# Fitting a helical minibinder to an ASCH domain

The surface this binder covers belongs to an ASCH domain-containing protein from Bacillota. It combines a loop with exposed backbone and aromatic residues, neighbouring strands, and helices bearing both hydrophobic side chains and glutamates. All structures and binding outcomes here are computational predictions, and none comes from an assay.

Target sequence: MNAQQMWNQFAAQNQITVTEYQSWAFGAFADELAELVLKGMKTGTSSAYPLYEAENEALPKAGDYSVILDSKDEAVCIIQTINVSIVPFREVKEEHAAKEGEGDGSLEYWRKVHVEFFKKCLSEEGKQFDEDMPVVCEEFKLVYVP

Starting binder, 86 residues: MSEEELERIPPTEEGFERVVRRVEELYQRAKTAPLEEAQEMALEVRRAMRYLREYEDEGAREALREAKEIQRGLRYLFGGAVIDRR

The predicted pose of the binder on its target:
Amino acid sequence: MNAQQMWNQFAAQNQITVTEYQSWAFGAFADELAELVLKGMKTGTSSAYPLYEAENEALPKAGDYSVILDSKDEAVCIIQTINVSIVPFREVKEEHAAKEGEGDGSLEYWRKVHVEFFKKCLSEEGKQFDEDMPVVCEEFKLVYVP
Amino acid sequence: MSEEELERIPPTEEGFERVVRRVEELYQRAKTAPLEEAQEMALEVRRAMRYLREYEDEGAREALREAKEIQRGLRYLFGGAVIDRR
Repeated sequence: MNAQQMWNQFAAQNQITVTEYQSWAFGAFADELAELVLKGMKTGTSSAYPLYEAENEALPKAGDYSVILDSKDEAVCIIQTINVSIVPFREVKEEHAAKEGEGDGSLEYWRKVHVEFFKKCLSEEGKQFDEDMPVVCEEFKLVYVP
Repeated sequence: MSEEELERIPPTEEGFERVVRRVEELYQRAKTAPLEEAQEMALEVRRAMRYLREYEDEGAREALREAKEIQRGLRYLFGGAVIDRR
């Protein structure tokens, strides 16, 4: 089913009156990451705060709904953001890294892979990465599985 | 898209639509690409969106809005492979 069909089922079943939601697939390993969300092993994600300014984008906020798509743009589940924290990269905690459910779930793995990509992204905007770069740490919960 | 390729795209409605189509192509491919390739596609998308941000006309504004919606999941490209859970 598509995102709108799943949203309609969720909203009707739960008497949700909000009509705004986003739909998206994870940018790499879309099917595998969606499966981790379904299994409760992935309940968090991260993004670089400076990129929101560069893109003139609103920050995510608690209460936001997202329909997670697979690699074929079919709806998998619905999540709701429950917490957004903005913290310096050096202060991201092992607890958050575990919520992202990536690799072995360790902070060491999380730091290694995020440093590499954050550096590339900031460089494209003419910015330099350092350990004080603000990270947008999101926590979310699974609210609908058909 | 390289900066050279973007410089050749005329800043017209048709040109902006070409950029949006490219953003969509990159996003669709990135969803199943190996991580390093998906990261490079995400960087290409950032260049394309920066190109669109340089123009103030309504065609560019609409193209940018569309591109933002299409590539939303690339914001969460973390660089680590989930498939290596052992």

Initially, binder helix 2 meets the target loop around Ala25, helix 3 lies against target Phe117 and Glu124, and helix 4 reaches target Trp24 and Gly27. Each round modifies the current lead, the best design so far.

## Round 1: Q28D, E40R, R72N, R75W

How do Q28D, E40R, R72N and R75W affect the starting design?

The variant scores far below it. The binder shifts pose, losing Gln28's hydrogen bond to target Asp73 and Glu40's salt bridge to target Lys120. Asn72 hydrogen-bonds to target Glu55 instead of resting on Gln22 and Trp24, while Trp75 fails to replace Arg75 against target Ser47 and Tyr52. No single substitution can be blamed.

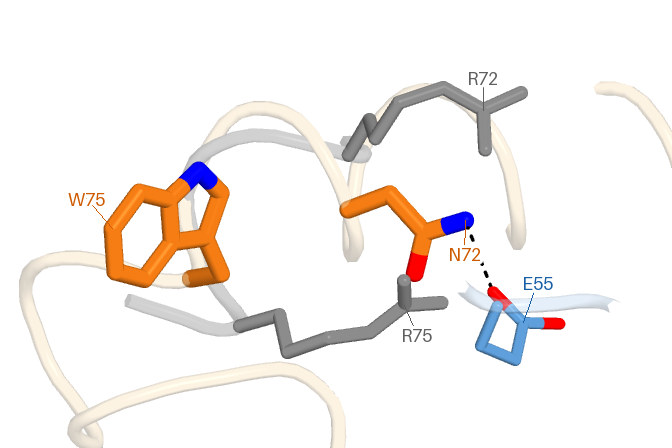
R75W and R72N near target Glu55, with the old binder overlaid on the new pose, old side chains gray, new ones orange and target residues blue. Each close-up shows one of several predicted models, with close polar atoms joined by dashes; the text follows the consensus of the predictions, so the two can differ.

## Round 2: R46Q

What does R46Q, in helix 3, do?

It is predicted to strengthen binding and is carried forward. Arg46 touches target Leu51 and pairs with Glu55. Gln46 instead nestles against target Cys121 and Glu124, hydrogen-bonding to the Cys121 backbone and to Glu125. The neutral amide appears to suit this helix well enough to outweigh the lost salt bridge.

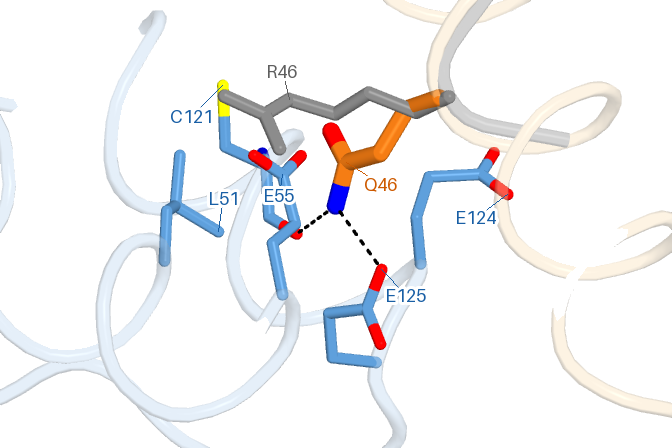
R46Q with target Leu51, Glu55, Cys121, Glu124 and Glu125.

## Round 3: Q46N

What happens when Q46N shortens that side chain by one carbon?

The modelled interaction gets much weaker. Asn46 holds none of glutamine's contacts, and the binder sits differently. Since both residues carry an amide, reach is the likely difference.

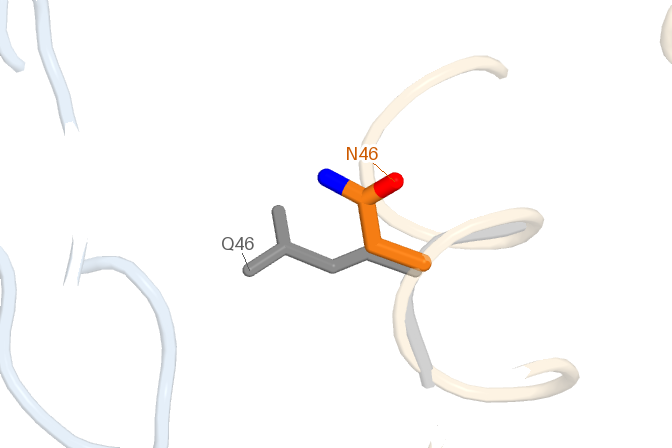
Q46N, with the old binder superimposed on the new pose.

## Round 4: E3Q, A38G, R75A, G79A

Where do E3Q, A38G, R75A and G79A place the design?

It scores far below the current lead, with no reliable placement on the target. Gln3 removes a negative charge near target Glu124, but Ala75 cannot reproduce arginine's packing or its salt bridge to target Glu57. Gly38 may also loosen helix 3, and Ala79 may crowd a spot where the binder backbone bonds to target Tyr109.

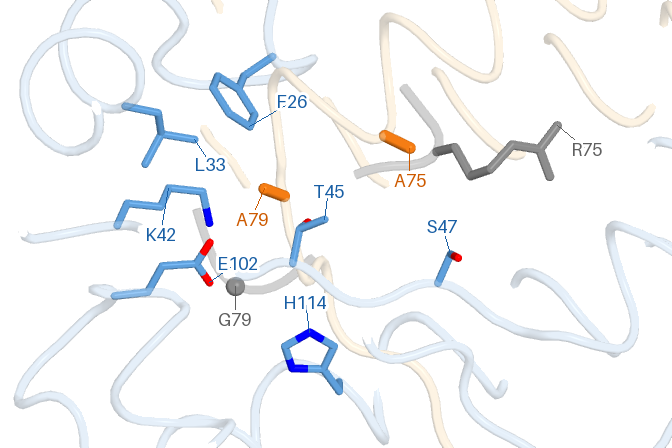
R75A and G79A overlaid on the earlier pose, with target residues including Phe26, Ser47 and His114.

## Round 5: Q39M, R53K, R75Y, F78L

What is the effect of Q39M, R53K, R75Y and F78L?

The predicted effect is strongly negative, and the binding arrangement becomes uncertain. In the current lead, Gln39 and Phe78 touch target Phe117, while Arg53 and Arg75 pair with target Glu125 and Glu57, respectively. Tyrosine cannot form the latter salt bridge, one possible cause among several.

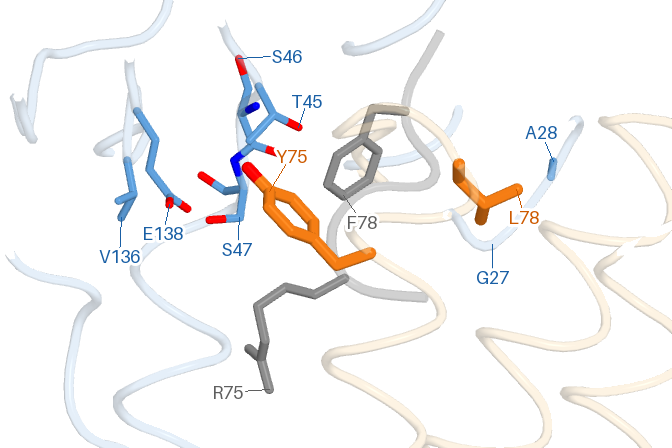
F78L and R75Y overlaid on the earlier pose, with target residues including Gly27, Ser47 and Glu138.

## Round 6: V19I, F78A, G80S, V82A

How does the binder respond to V19I, F78A, G80S and V82A?

The modelled interaction gets stronger, and all four substitutions join Gln46 in the current lead. Ala78 touches target His114 as well as Phe117. Ser80 settles against target Leu33 and Ala82 against target Glu102, where their predecessors only graze the surface. Ile19, like valine before it, has no lasting target contact. Smaller side chains at 78 and 82 may let helix 4 sit closer, though this round cannot divide the credit.

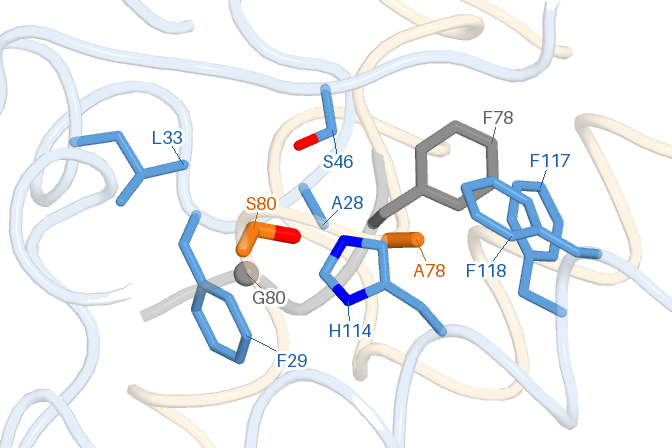
F78A and G80S with target residues including Leu33, His114 and Phe117.

## Round 7: R72Y, R75E, I83N, R85Q

What follows from R72Y, R75E, I83N and R85Q, all in helix 4?

They are predicted to weaken binding greatly, leaving no dependable pose. Glu75 puts a negative charge where arginine pairs with target Glu57, and Asn83 replaces a hydrophobic contact with target Phe29 and Leu33. Either could hurt, as could removing Arg72 from target Trp24. Arg85 only brushes target Gly103 beforehand.

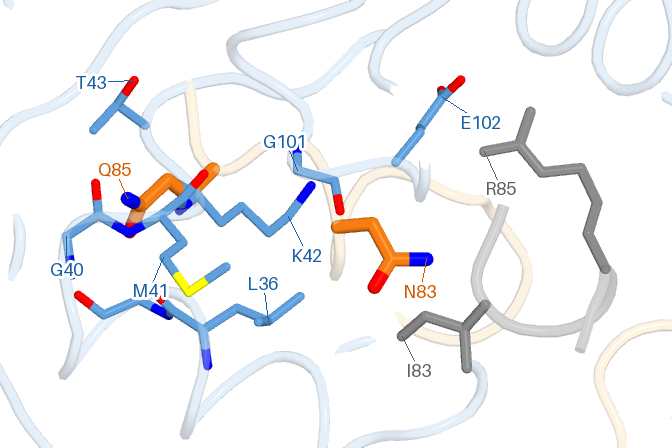
R85Q and I83N overlaid on the earlier pose, with target residues including Leu36, Lys42 and Glu102.

## Round 8: A42V, L77F, A81R, R85N

How do A42V, L77F, A81R and R85N fare?

The variant scores below the current lead. Val42 still meets target Phe117, and Phe77 still meets target Gly27, Ala28 and Phe117, so their extra bulk finds no new partners. Arg81 trades alanine's packing against target Val113 for a backbone hydrogen bond to Gly103, and Asn85 has no stable partner. Binder Ala82 also leaves target Glu102, suggesting a less snug helix 4.

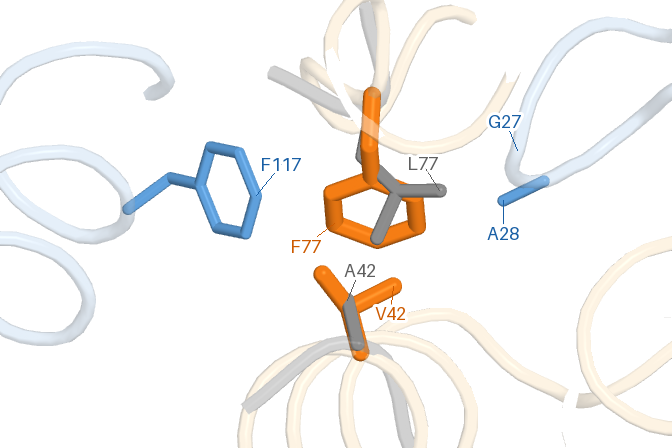
L77F and A42V with target Gly27, Ala28 and Phe117.

## Round 9: D57G

What does D57G, in a binder loop, change?

The predicted effect is negative. Neither residue holds the target, so direct contacts do not explain it. Elsewhere, Lys68 releases target Glu55 and Arg75 loses its hydrogen bond to target Tyr52. Glycine's flexibility might unsettle the adjoining helix 4.

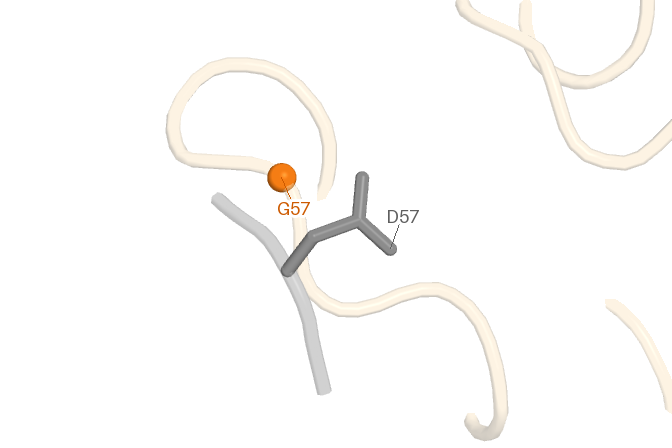
D57G, with the old binder superimposed on the new pose.

## Round 10: A60N

How does A60N, early in helix 4, compare?

It scores below the current lead. Position 60 has no persistent target contact before or after. Binder Arg50 gains a salt bridge to target Glu125 while Lys68 loses packing on target Glu55, and such mixed changes leave the result unexplained. Asparagine's poorer helix-forming tendency may contribute.

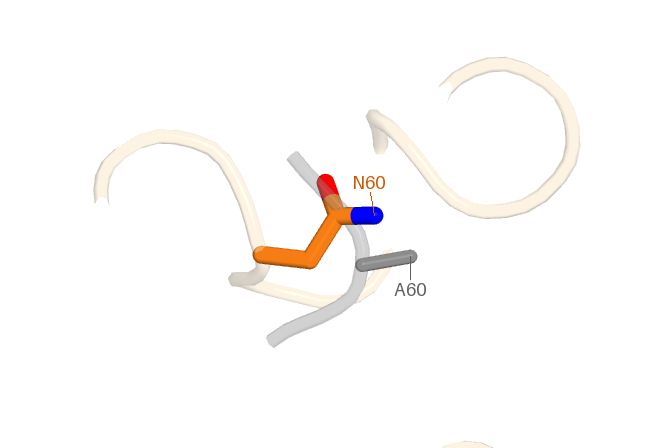
A60N, with no target residue near enough to show.

## Round 11: L74K

What comes of introducing a charge with L74K?

The modelled interaction gets far weaker. Leu74 lies against target Gly27, whereas Lys74 finds no stable partner and the pose changes. Covering a glycine brings a side chain close to the target backbone, where a charged group is probably costly to bury.

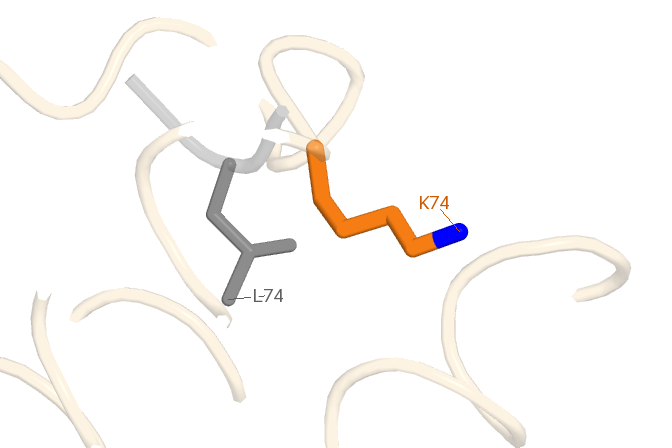
L74K, with the old binder superimposed on the new pose.

## Round 12: L64A, R72A, G79F, A82L

What do L64A, R72A, G79F and A82L do together?

They are predicted to weaken binding sharply, and the binder cannot be placed with confidence. Leu64 only skims target Glu55, but Ala72 removes the long side chain covering target Gln22 and Trp24. Phe79 and Leu82 add bulk where small residues approach target His114 and Glu102. Lost packing and crowding are both plausible.

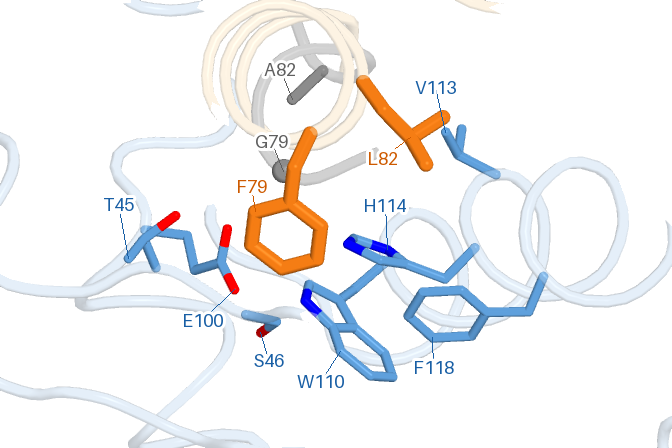
G79F and A82L overlaid on the earlier pose, with target residues including Glu100, Trp110 and His114.

## Round 13: R72S

How does R72S perform alone?

It scores far below the current lead. Packing against target Gln22 and Trp24 disappears, and Ser72 merely grazes target Glu55 in an altered pose. Arginine's length and flat, charged tip probably suit the tryptophan surface. The variants carrying asparagine, tyrosine or alanine here agree, although each includes other substitutions.

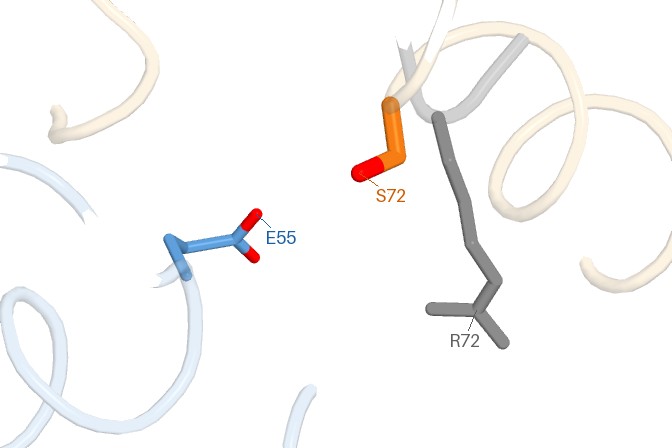
R72S near target Glu55, with the old binder superimposed on the new pose.

## Round 14: L35I, L43Y, R47K, K68N

What is the outcome of L35I, L43Y, R47K and K68N?

The predicted effect is strongly negative, with no trustworthy pose. In the current lead, Leu35 touches target Phe29, Leu43 fits against target Lys120, Cys121 and Glu124, Arg47 pairs with target Glu124, and Lys68 bonds to the backbone of target Glu55. Tyr43 may be too large or Asn68 too short, but their effects cannot be separated from the two conservative swaps.

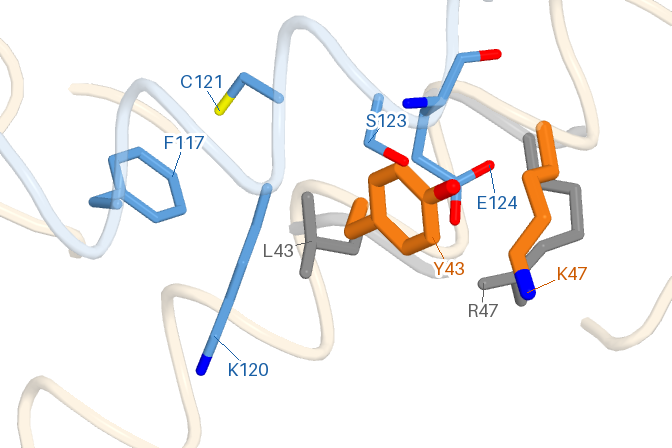
L43Y and R47K overlaid on the earlier pose, with target residues including Lys120, Cys121 and Glu124.

## Round 15: Q46R, A78F, A81S, A82I

What happens with Q46R, A78F, A81S and A82I?

The modelled interaction gets much weaker. Arg46 forms salt bridges to target Glu55 and Glu125 but gives up glutamine's bond to the Cys121 backbone. Phe78 and Ile82 lose the alanines' contacts, and Ser81 no longer rests on target Val113. The added charge pairs seem unable to offset the lost close fit.

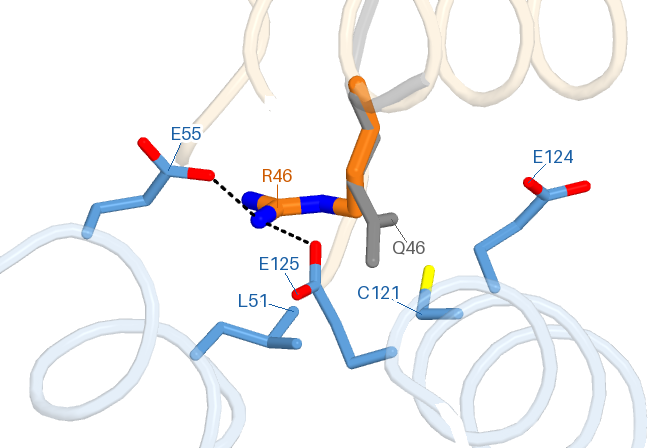
Q46R with target Leu51, Glu55, Cys121, Glu124 and Glu125.

## Round 16: K31Y, A38S, R53K, Y76H

Where do K31Y, A38S, R53K and Y76H leave the binder?

It scores far below the current lead. Tyr31 retains lysine's packing but loses its hydrogen bonds to the target backbone and its salt bridge to target Asp73. Lys53 keeps target Glu55 but drops Glu125. His76 bonds to target Thr45 and Ser46 while surrendering tyrosine's contacts with Trp24, Ser47 and Glu138. Position 38 stays peripheral. The losses probably add up.

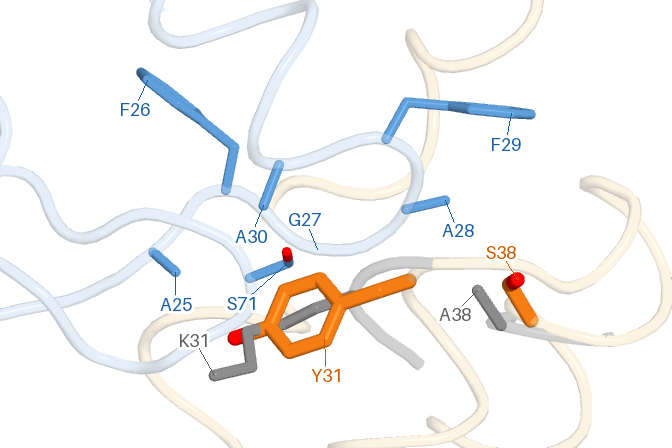
K31Y and A38S with target Ala25 through Ala30 and Ser71.

## Round 17: A78F

What does A78F do by itself?

It is predicted to weaken binding. Phe78 keeps target Phe117 but lacks alanine's contact with His114, and binder Ala82 comes away from target Glu102. This isolates a benefit of alanine at 78, plausibly because it lets helix 4 lie closer.

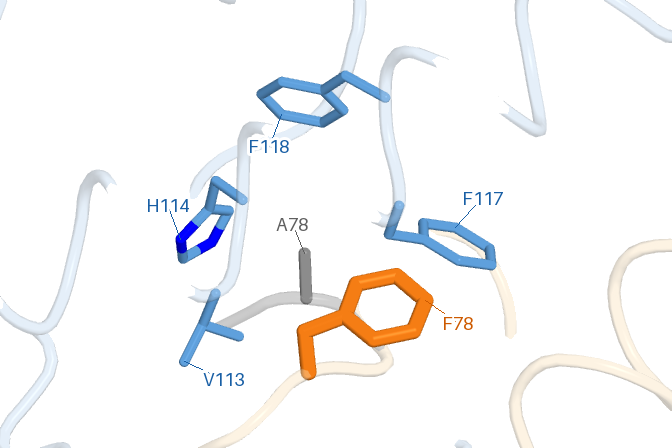
A78F with target Val113, His114, Phe117 and Phe118.

## The resulting design

The best design comes from round 6. It carries V19I, R46Q, F78A, G80S and V82A, scores above the start, and has a confidently predicted interface.

Final sequence: MSEEELERIPPTEEGFERIVRRVEELYQRAKTAPLEEAQEMALEVQRAMRYLREYEDEGAREALREAKEIQRGLRYLAGSAAIDRR

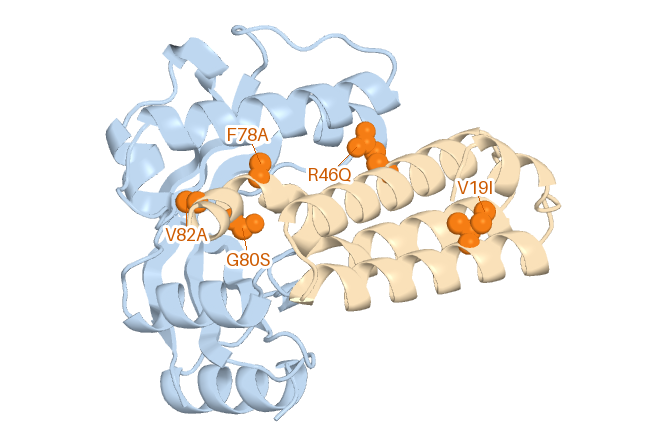
The final complex, with the target pale blue, the binder pale orange and side chains that differ from the start as orange spheres.

## What this target wants

Single substitutions give the clearest guidance. The predictions favor glutamine at binder position 46, reaching target Cys121 and Glu125; arginine at 72, against target Trp24; hydrophobic leucine at 74, over target Gly27; and a small alanine at 78, beside target His114 and Phe117.

Grouped substitutions give more tentative support to binder Lys31, Arg53 and Arg75 facing target carboxylates, Tyr76 spanning target Trp24 and Glu138, hydrophobic Leu43 and Ile83, and compact residues from 79 to 82.

The predictions disfavor shortening the side chains at 46 or 72, placing lysine at 74, and adding bulk along the closely fitting end of helix 4. They also favor keeping binder Asp57 and Ala60, even though neither holds the target directly.